# Tuning a minibinder against an AraC-type domain

A lysine sits in a loop near the C-terminal end of the target, offering a positive charge and a long hydrocarbon stem just ahead of a proline, a leucine and an isoleucine. The target is an AraC-type arabinose-binding/dimerisation domain-containing protein from Brevibacterium, and its partner here is a helical minibinder of 93 residues. All structures and binding outcomes below are computed rather than measured.

Target sequence: MPTPQIVADTSELEVPPRMSGSAWQLTPPERDLDANIITLPAADEIRAHTGPDLDVLIHVLSGSGTLETAADTLDLSPGLIVWLPRRSTRRFLAGPSGLTYFSVHQRKPGLSIGSRPPLRT

Starting binder sequence: GYTLKELREMARKIFKEHKKEIKYFAIAMGYDPEDVKDFFEVLQIIKPKELSEEEREVLKLWIKDMKEYLKGNPKNKPIKIMYEILKEYLELN

This is the structural model for those sequences.
């Protein structure tokens, strides 16, 4: 019985200098969505790849960059919402001040191994 | 084929030398960073026959996603090596 709650305030977000990866993630255990705030430091890239079998929405929060697709190179700037169809090819390149974006997609099964006892031989 | 000890050594090298590439694969394919940690721990600690059915199915999804990811970048060596490691790991008795 979860209730609505504020989970982040993007106007208050502070990303450590030169951080890469997920600066924030949606964590409630009863959820249908996975969401992250992703940051790429200046000039870093997520190399070209084919994406997963699910759609992703991203919303550019700060910085700049490019998104190369099969058809175009899209210039990313704050405020843009970009739809990434399932199985599409893409490459992200962060601009000179980095790129930070919110992403959301349907929840994927987690690899929740939990704690395990140390192996004894 | 490779032994479990060899697969674990190969995986440690990839995680040590290419941690950013694995992190970016996880982000690109919709996994969270905690799953990357658990993925590494499974490979180092759990014998393949000791995997639960749920754990095995999630690792099969990682294999499928690595294969899909590589279609867009076949020359990504760290991900290609990790894909082969995970396939061999799941095929061990």

That lysine is target K108. In the starting model it meets binder M29, Y31 and D65. The binder's second helix lies across the neighbouring strands, while its third and fourth helices cover the loop beyond the lysine. Each candidate is made from the best design so far and compared with it.

Candidate 1. E21M is predicted to be very damaging. The binder's glutamate, in helix 2, only grazes target R47, and the methionine finds no lasting partner. Elsewhere, binder M29 comes away from target G51 and P52, and binder Y69 loses a backbone hydrogen bond to target T50. The edited residue's own contacts do not explain so large a loss.

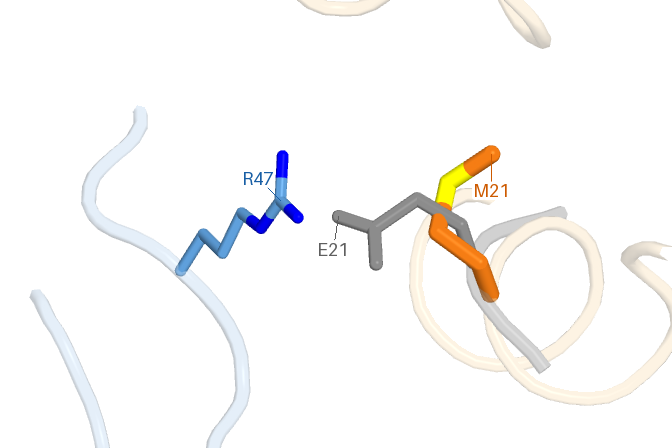
Binder edit E21M near target R47, with the old side chain in gray, the new one in orange and target residues in blue. Throughout, dashed lines are the polar contacts of just the one model drawn; the discussion ignores those that don't recur across predictions.

Candidate 2. I45K is predicted to be tolerated, with no clear gain, and is not kept. Isoleucine and lysine alike only brush target L119 from this spot in binder helix 3. The backbone of binder E50 gains a hydrogen bond to target R116, but the edited position itself seems peripheral.

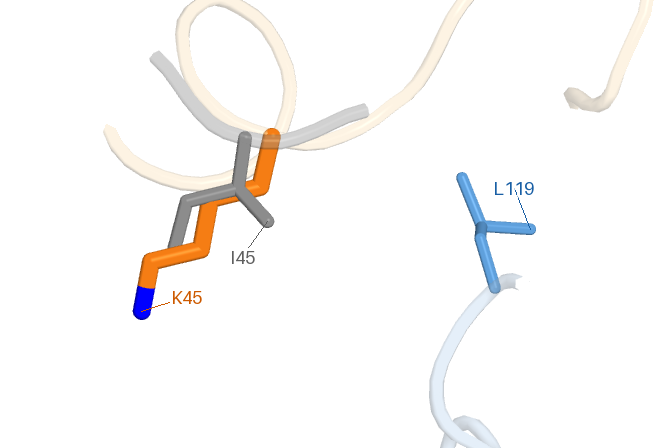
Binder edit I45K beside target L119.

Candidate 3. With Y24E, the modelled interface improves. The tyrosine in binder helix 2 rests against target S20, L40, D44, E45 and I46, and hydrogen bonds to D44. Glutamate instead lies along target I46 and R47, forming a salt bridge with the arginine and a hydrogen bond to its backbone. A flexible polar side chain may suit this charged patch better than a bulky ring does. The edit is carried forward.

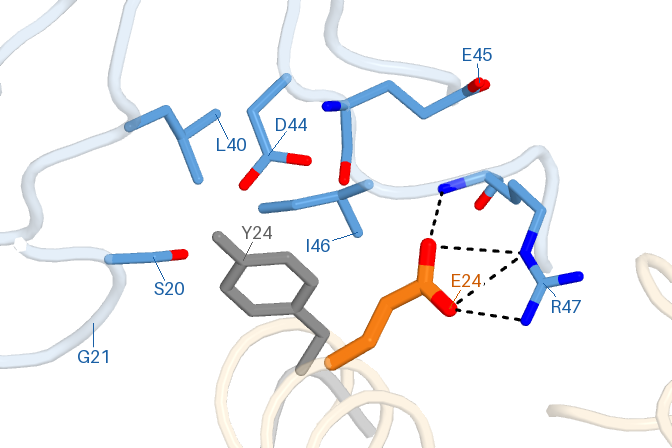
Binder edit Y24E among target S20, L40, D44, E45, I46 and R47.

Candidate 4. D65V gives a much poorer predicted binder. The aspartate in binder helix 4 forms a salt bridge with target K108, whereas valine makes no stable contact. The binder shifts on the target, and its M29 leaves target G51. The charge pair probably helps hold the binder in position.

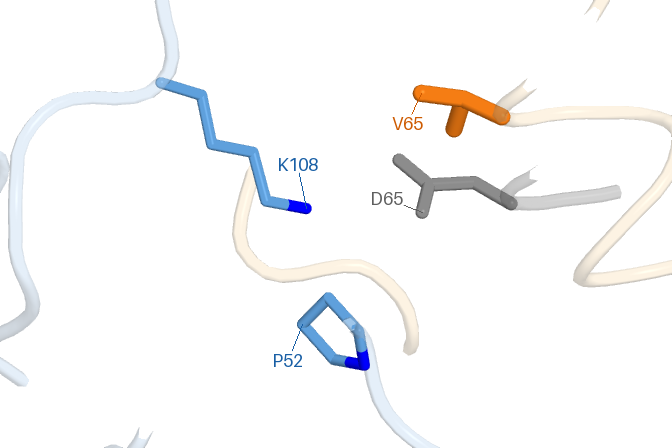
Binder edit D65V with target P52 and K108.

Candidate 5. K64W is predicted to bind far worse. The lysine in binder helix 4 pairs with target D53, although it also sits near the like charge of target R87. Tryptophan leans on R87 but gives up the salt bridge, and binder K20 and E24 lose contacts over in helix 2. Removing a repulsion apparently does not make up for those losses.

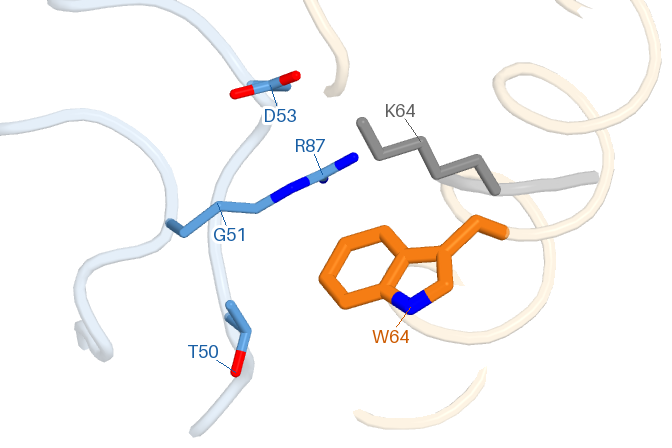
Binder edit K64W near target D53 and R87.

Candidate 6. G30E is predicted to be advantageous. The glycine, in the binder loop after helix 2, offers only a backbone hydrogen bond to target H105. Glutamate reaches in among target P52, L54, V56 and H105 and forms a salt bridge with target R90. The likely benefit is a side chain that fills vacant space, with a stem for the nonpolar residues and a polar tip. This becomes the best design so far.

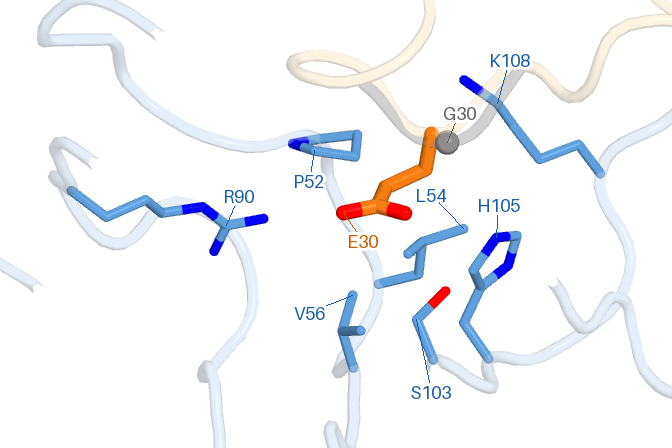
Binder edit G30E among target P52, L54, V56, R90 and H105.

Candidate 7. Y69L makes the design less likely to bind, by the model. Both side chains rest on target H49 from binder helix 4, while binder D32 and D35 rearrange their contacts. An aromatic ring may fit against the histidine better than a branched leucine, though the contacts alone do not settle this.

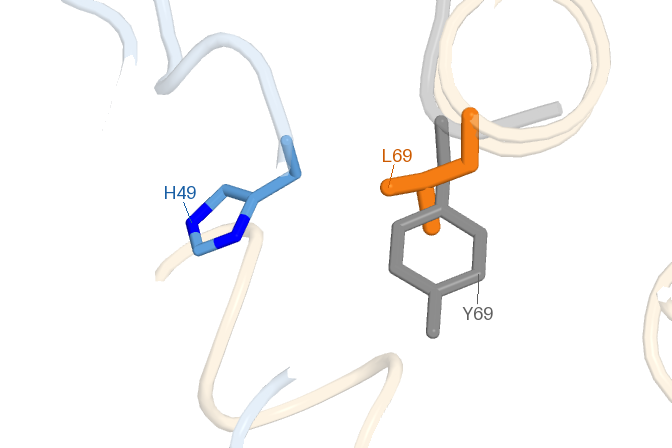
Binder edit Y69L beside target H49.

Candidate 8. With D65F, the modelled interface deteriorates sharply. The salt bridge to target K108 disappears, phenylalanine finds no steady partner, and the binder again changes position. Binder Y31 and W62 pick up packing against target L111, but that does not rescue it. A large hydrophobic residue seems no better a substitute for the negative charge than a small one.

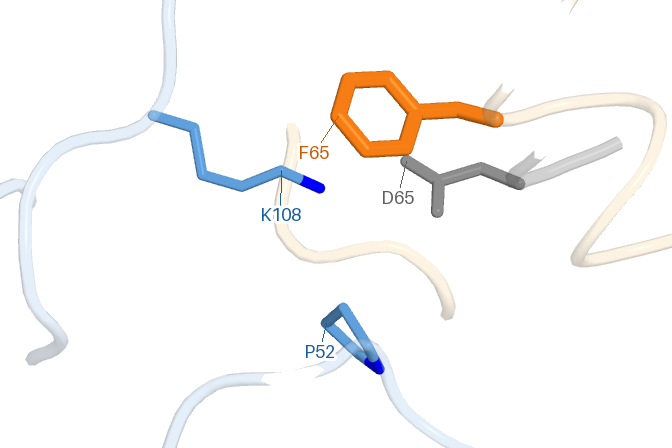
Binder edit D65F with target P52 and K108.

Candidate 9. G72N leaves predicted binding about the same. Glycine at the end of binder helix 4 hardly reaches target A48, while asparagine settles against both A48 and H49. Binder D32 also gains a salt bridge to target R31, and binder I45 leaves target I113. Added contact does not guarantee a better design, and the glycine stays.

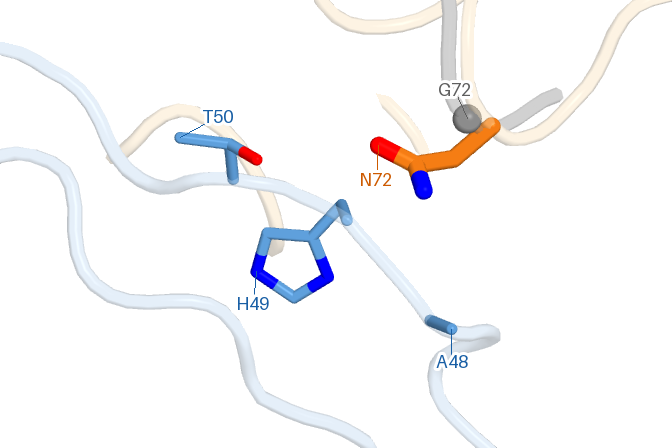
Binder edit G72N near target A48, H49 and T50.

Candidate 10. I27W is predicted to be highly damaging. The isoleucine in binder helix 2 fits against target G21, I38 and I46. Tryptophan keeps G21 and I46 but trades I38 for target S20 and L40, and nearby binder E24 loses its hold on target I46 and the R47 backbone. The ring is probably too large to fit without disturbing its neighbours.

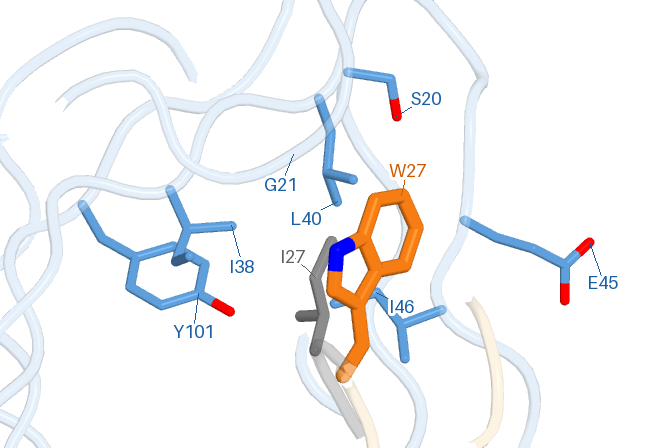
Binder edit I27W among target S20, G21, I38, L40 and I46.

Candidate 11. E30Q is predicted to bind about as well as the best design so far. Glutamine in this binder loop retains contact with target P52, V56 and H105, but loses target L54 and the salt bridge to R90. That suggests filling the space matters more than the charge, although new contacts from binder E24 and K64 may compensate. Glutamate is retained.

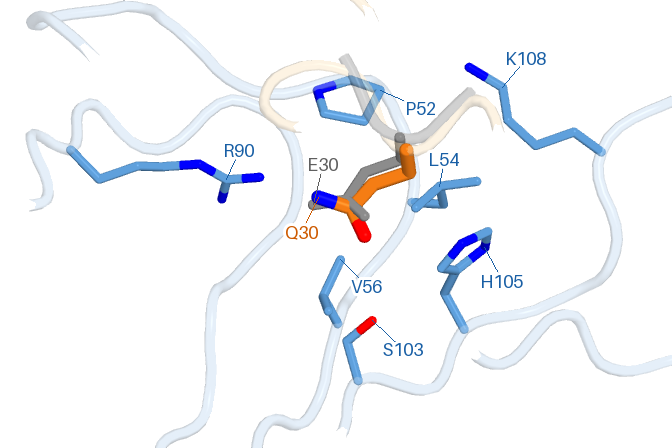
Binder edit E30Q among target P52, L54, V56, R90 and H105.

Candidate 12. D32Q yields a better predicted binder. The aspartate, in the same binder loop, touches target Q25 but puts its negative charge close to target D34. Glutamine lies against D34 and hydrogen bonds to target N36. A neutral amide plausibly relieves the repulsion while keeping a group that can hydrogen bond. The edit joins Y24E and G30E in the best design so far.

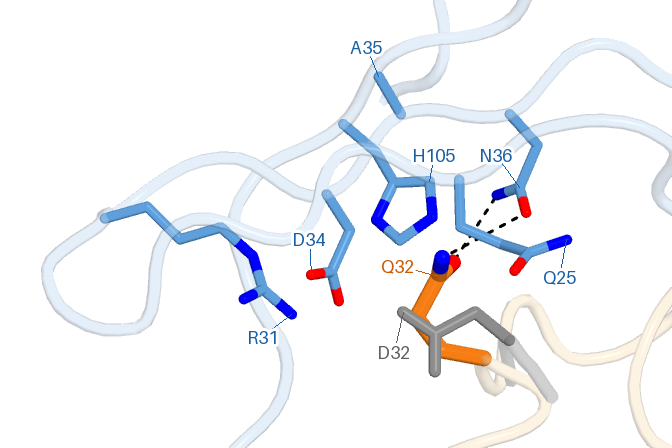
Binder edit D32Q near target Q25, D34 and N36.

Candidate 13. Y31W is predicted to be tolerated, without an advantage. The tyrosine in the binder loop lies against target K108, which tryptophan only skims. New packing of binder D38 on target I113 and binder W62 on target L111 may offset that loss. The tyrosine stays.

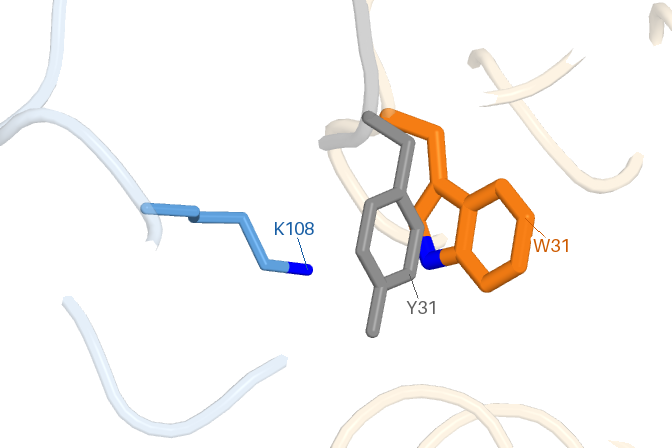
Binder edit Y31W beside target K108.

Candidate 14. K23L is predicted to bind worse. From binder helix 2, lysine donates a hydrogen bond to the backbone of target S20. Leucine has no side-chain donor and makes no lasting contact, and binder V42 also slips off target L111 and I113. The position appears to need reach and a polar tip.

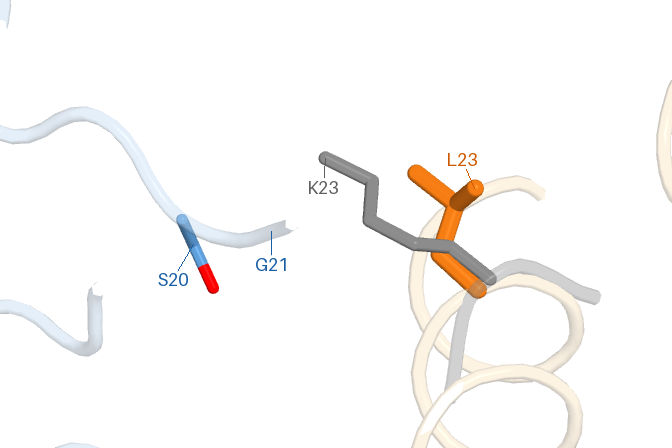
Binder edit K23L near target S20 and G21.

Candidate 15. With M29I, the modelled interface deteriorates. At the end of binder helix 2, isoleucine preserves methionine's contact with target P52 and its backbone hydrogen bond to target K108, and adds target G51. However, binder E30 loses target L54 and R90, and binder E68 leaves target T50. Branching close to the backbone may unsettle the surrounding fit.

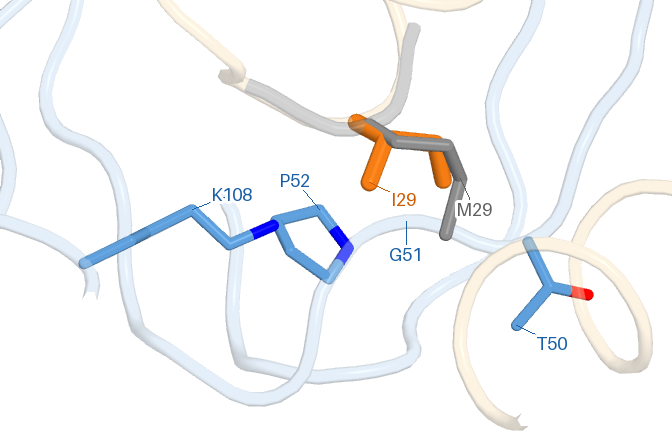
Binder edit M29I among target T50, G51, P52 and K108.

Candidate 16. E24K makes no clear difference to predicted binding. In the best design so far, this glutamate in binder helix 2 now only grazes target R47. Lysine turns to other partners, forming a salt bridge with target D44 and a hydrogen bond to the backbone of target E45. The patch offers both charges, so the earlier gain from Y24E probably does not depend on a negative one. Glutamate is kept.

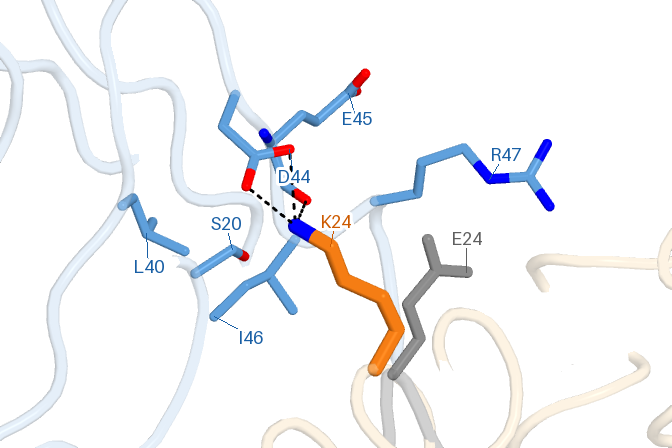
Binder edit E24K near target D44, E45 and R47.

Candidate 17. Y31D gives a poorer predicted binder. The binder loop exchanges tyrosine's packing against target K108 for a salt bridge to it. As with M29I, binder E30 loses target L54 and R90, and binder E68 loses target T50. Since tryptophan is tolerated here, an aromatic ring may support the loop in a way that another acid beside the lysine cannot.

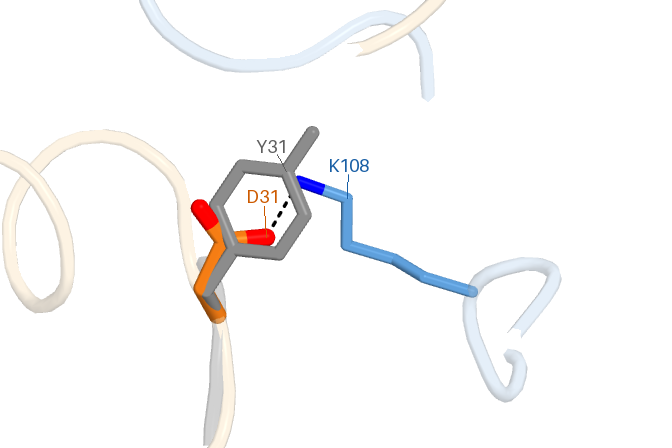
Binder edit Y31D beside target K108.

Candidate 18. A28Q is less likely to bind, by the model. Alanine and glutamine in binder helix 2 both sit against target H49 and hydrogen bond to it through their backbone. The losses lie nearby: binder Y69 comes off H49, and binder N73 loses its hydrogen bond to the backbone of target A48. The longer side chain probably crowds this corner.

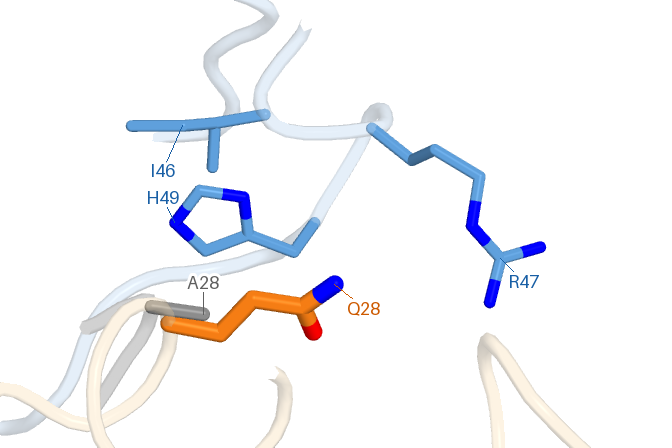
Binder edit A28Q near target I46, R47 and H49.

Candidate 19. D65K is predicted to bind much worse. Lysine in binder helix 4 cannot pair with target K108 and only brushes target P52, while binder V58 and L61 lift off target P109. Valine, phenylalanine and lysine all carry a large predicted cost here, which points to the missing salt bridge as the shared cause.

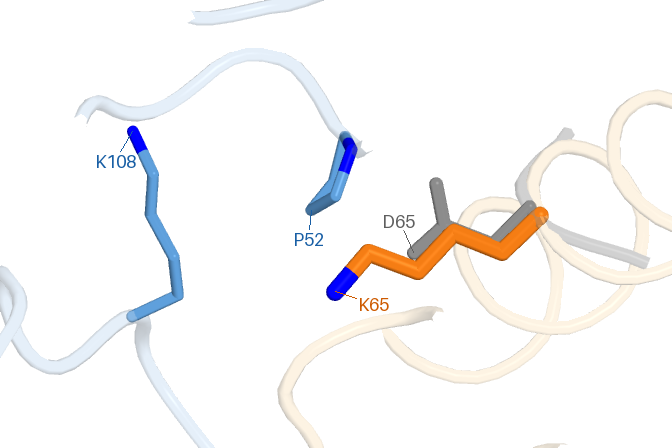
Binder edit D65K with target P52 and K108.

The best design overall is candidate 12, which carries Y24E+G30E+D32Q. It is predicted to bind far better than the starting design, and its interface is modelled with confidence.

Final binder sequence: GYTLKELREMARKIFKEHKKEIKEFAIAMEYQPEDVKDFFEVLQIIKPKELSEEEREVLKLWIKDMKEYLKGNPKNKPIKIMYEILKEYLELN

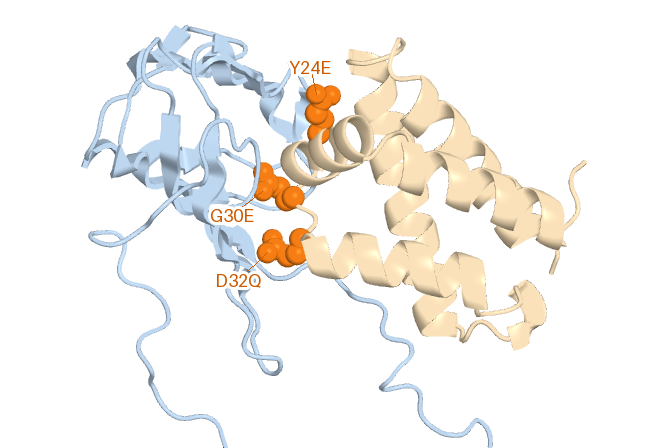
The whole final complex, with the target in pale blue, the binder in pale orange and the side chains that differ from the start as orange spheres.

Against this target, the predictions favor a binder organised around target K108. It meets an aspartate at binder position 65, an aromatic ring at 31 and the backbone of 29, where methionine does better than isoleucine. Beyond the lysine, target P109, L111 and I113 are covered by hydrophobic binder residues including V42, V58, L59 and L61, though no edit tests those positions directly.

In the binder's loop, the predictions favor glutamate or glutamine at position 30 to fill the space by target P52, V56 and H105, and a neutral amide at 32 beside target D34. Along binder helix 2, they favor a long hydrogen bond donor at 23, a flexible residue of either charge at 24, a moderately sized hydrophobic residue at 27 and a small one at 28. Tyrosine is preferred to leucine at binder position 69, while positions 45 and 72 tolerate the edits tried.

The changes to avoid, by the model, are removing the acid at binder position 65, placing an aspartate at 31 or 32, adding bulk at 27 or 28, and trading the charged binder residues E21, K23 or K64 for hydrophobic ones.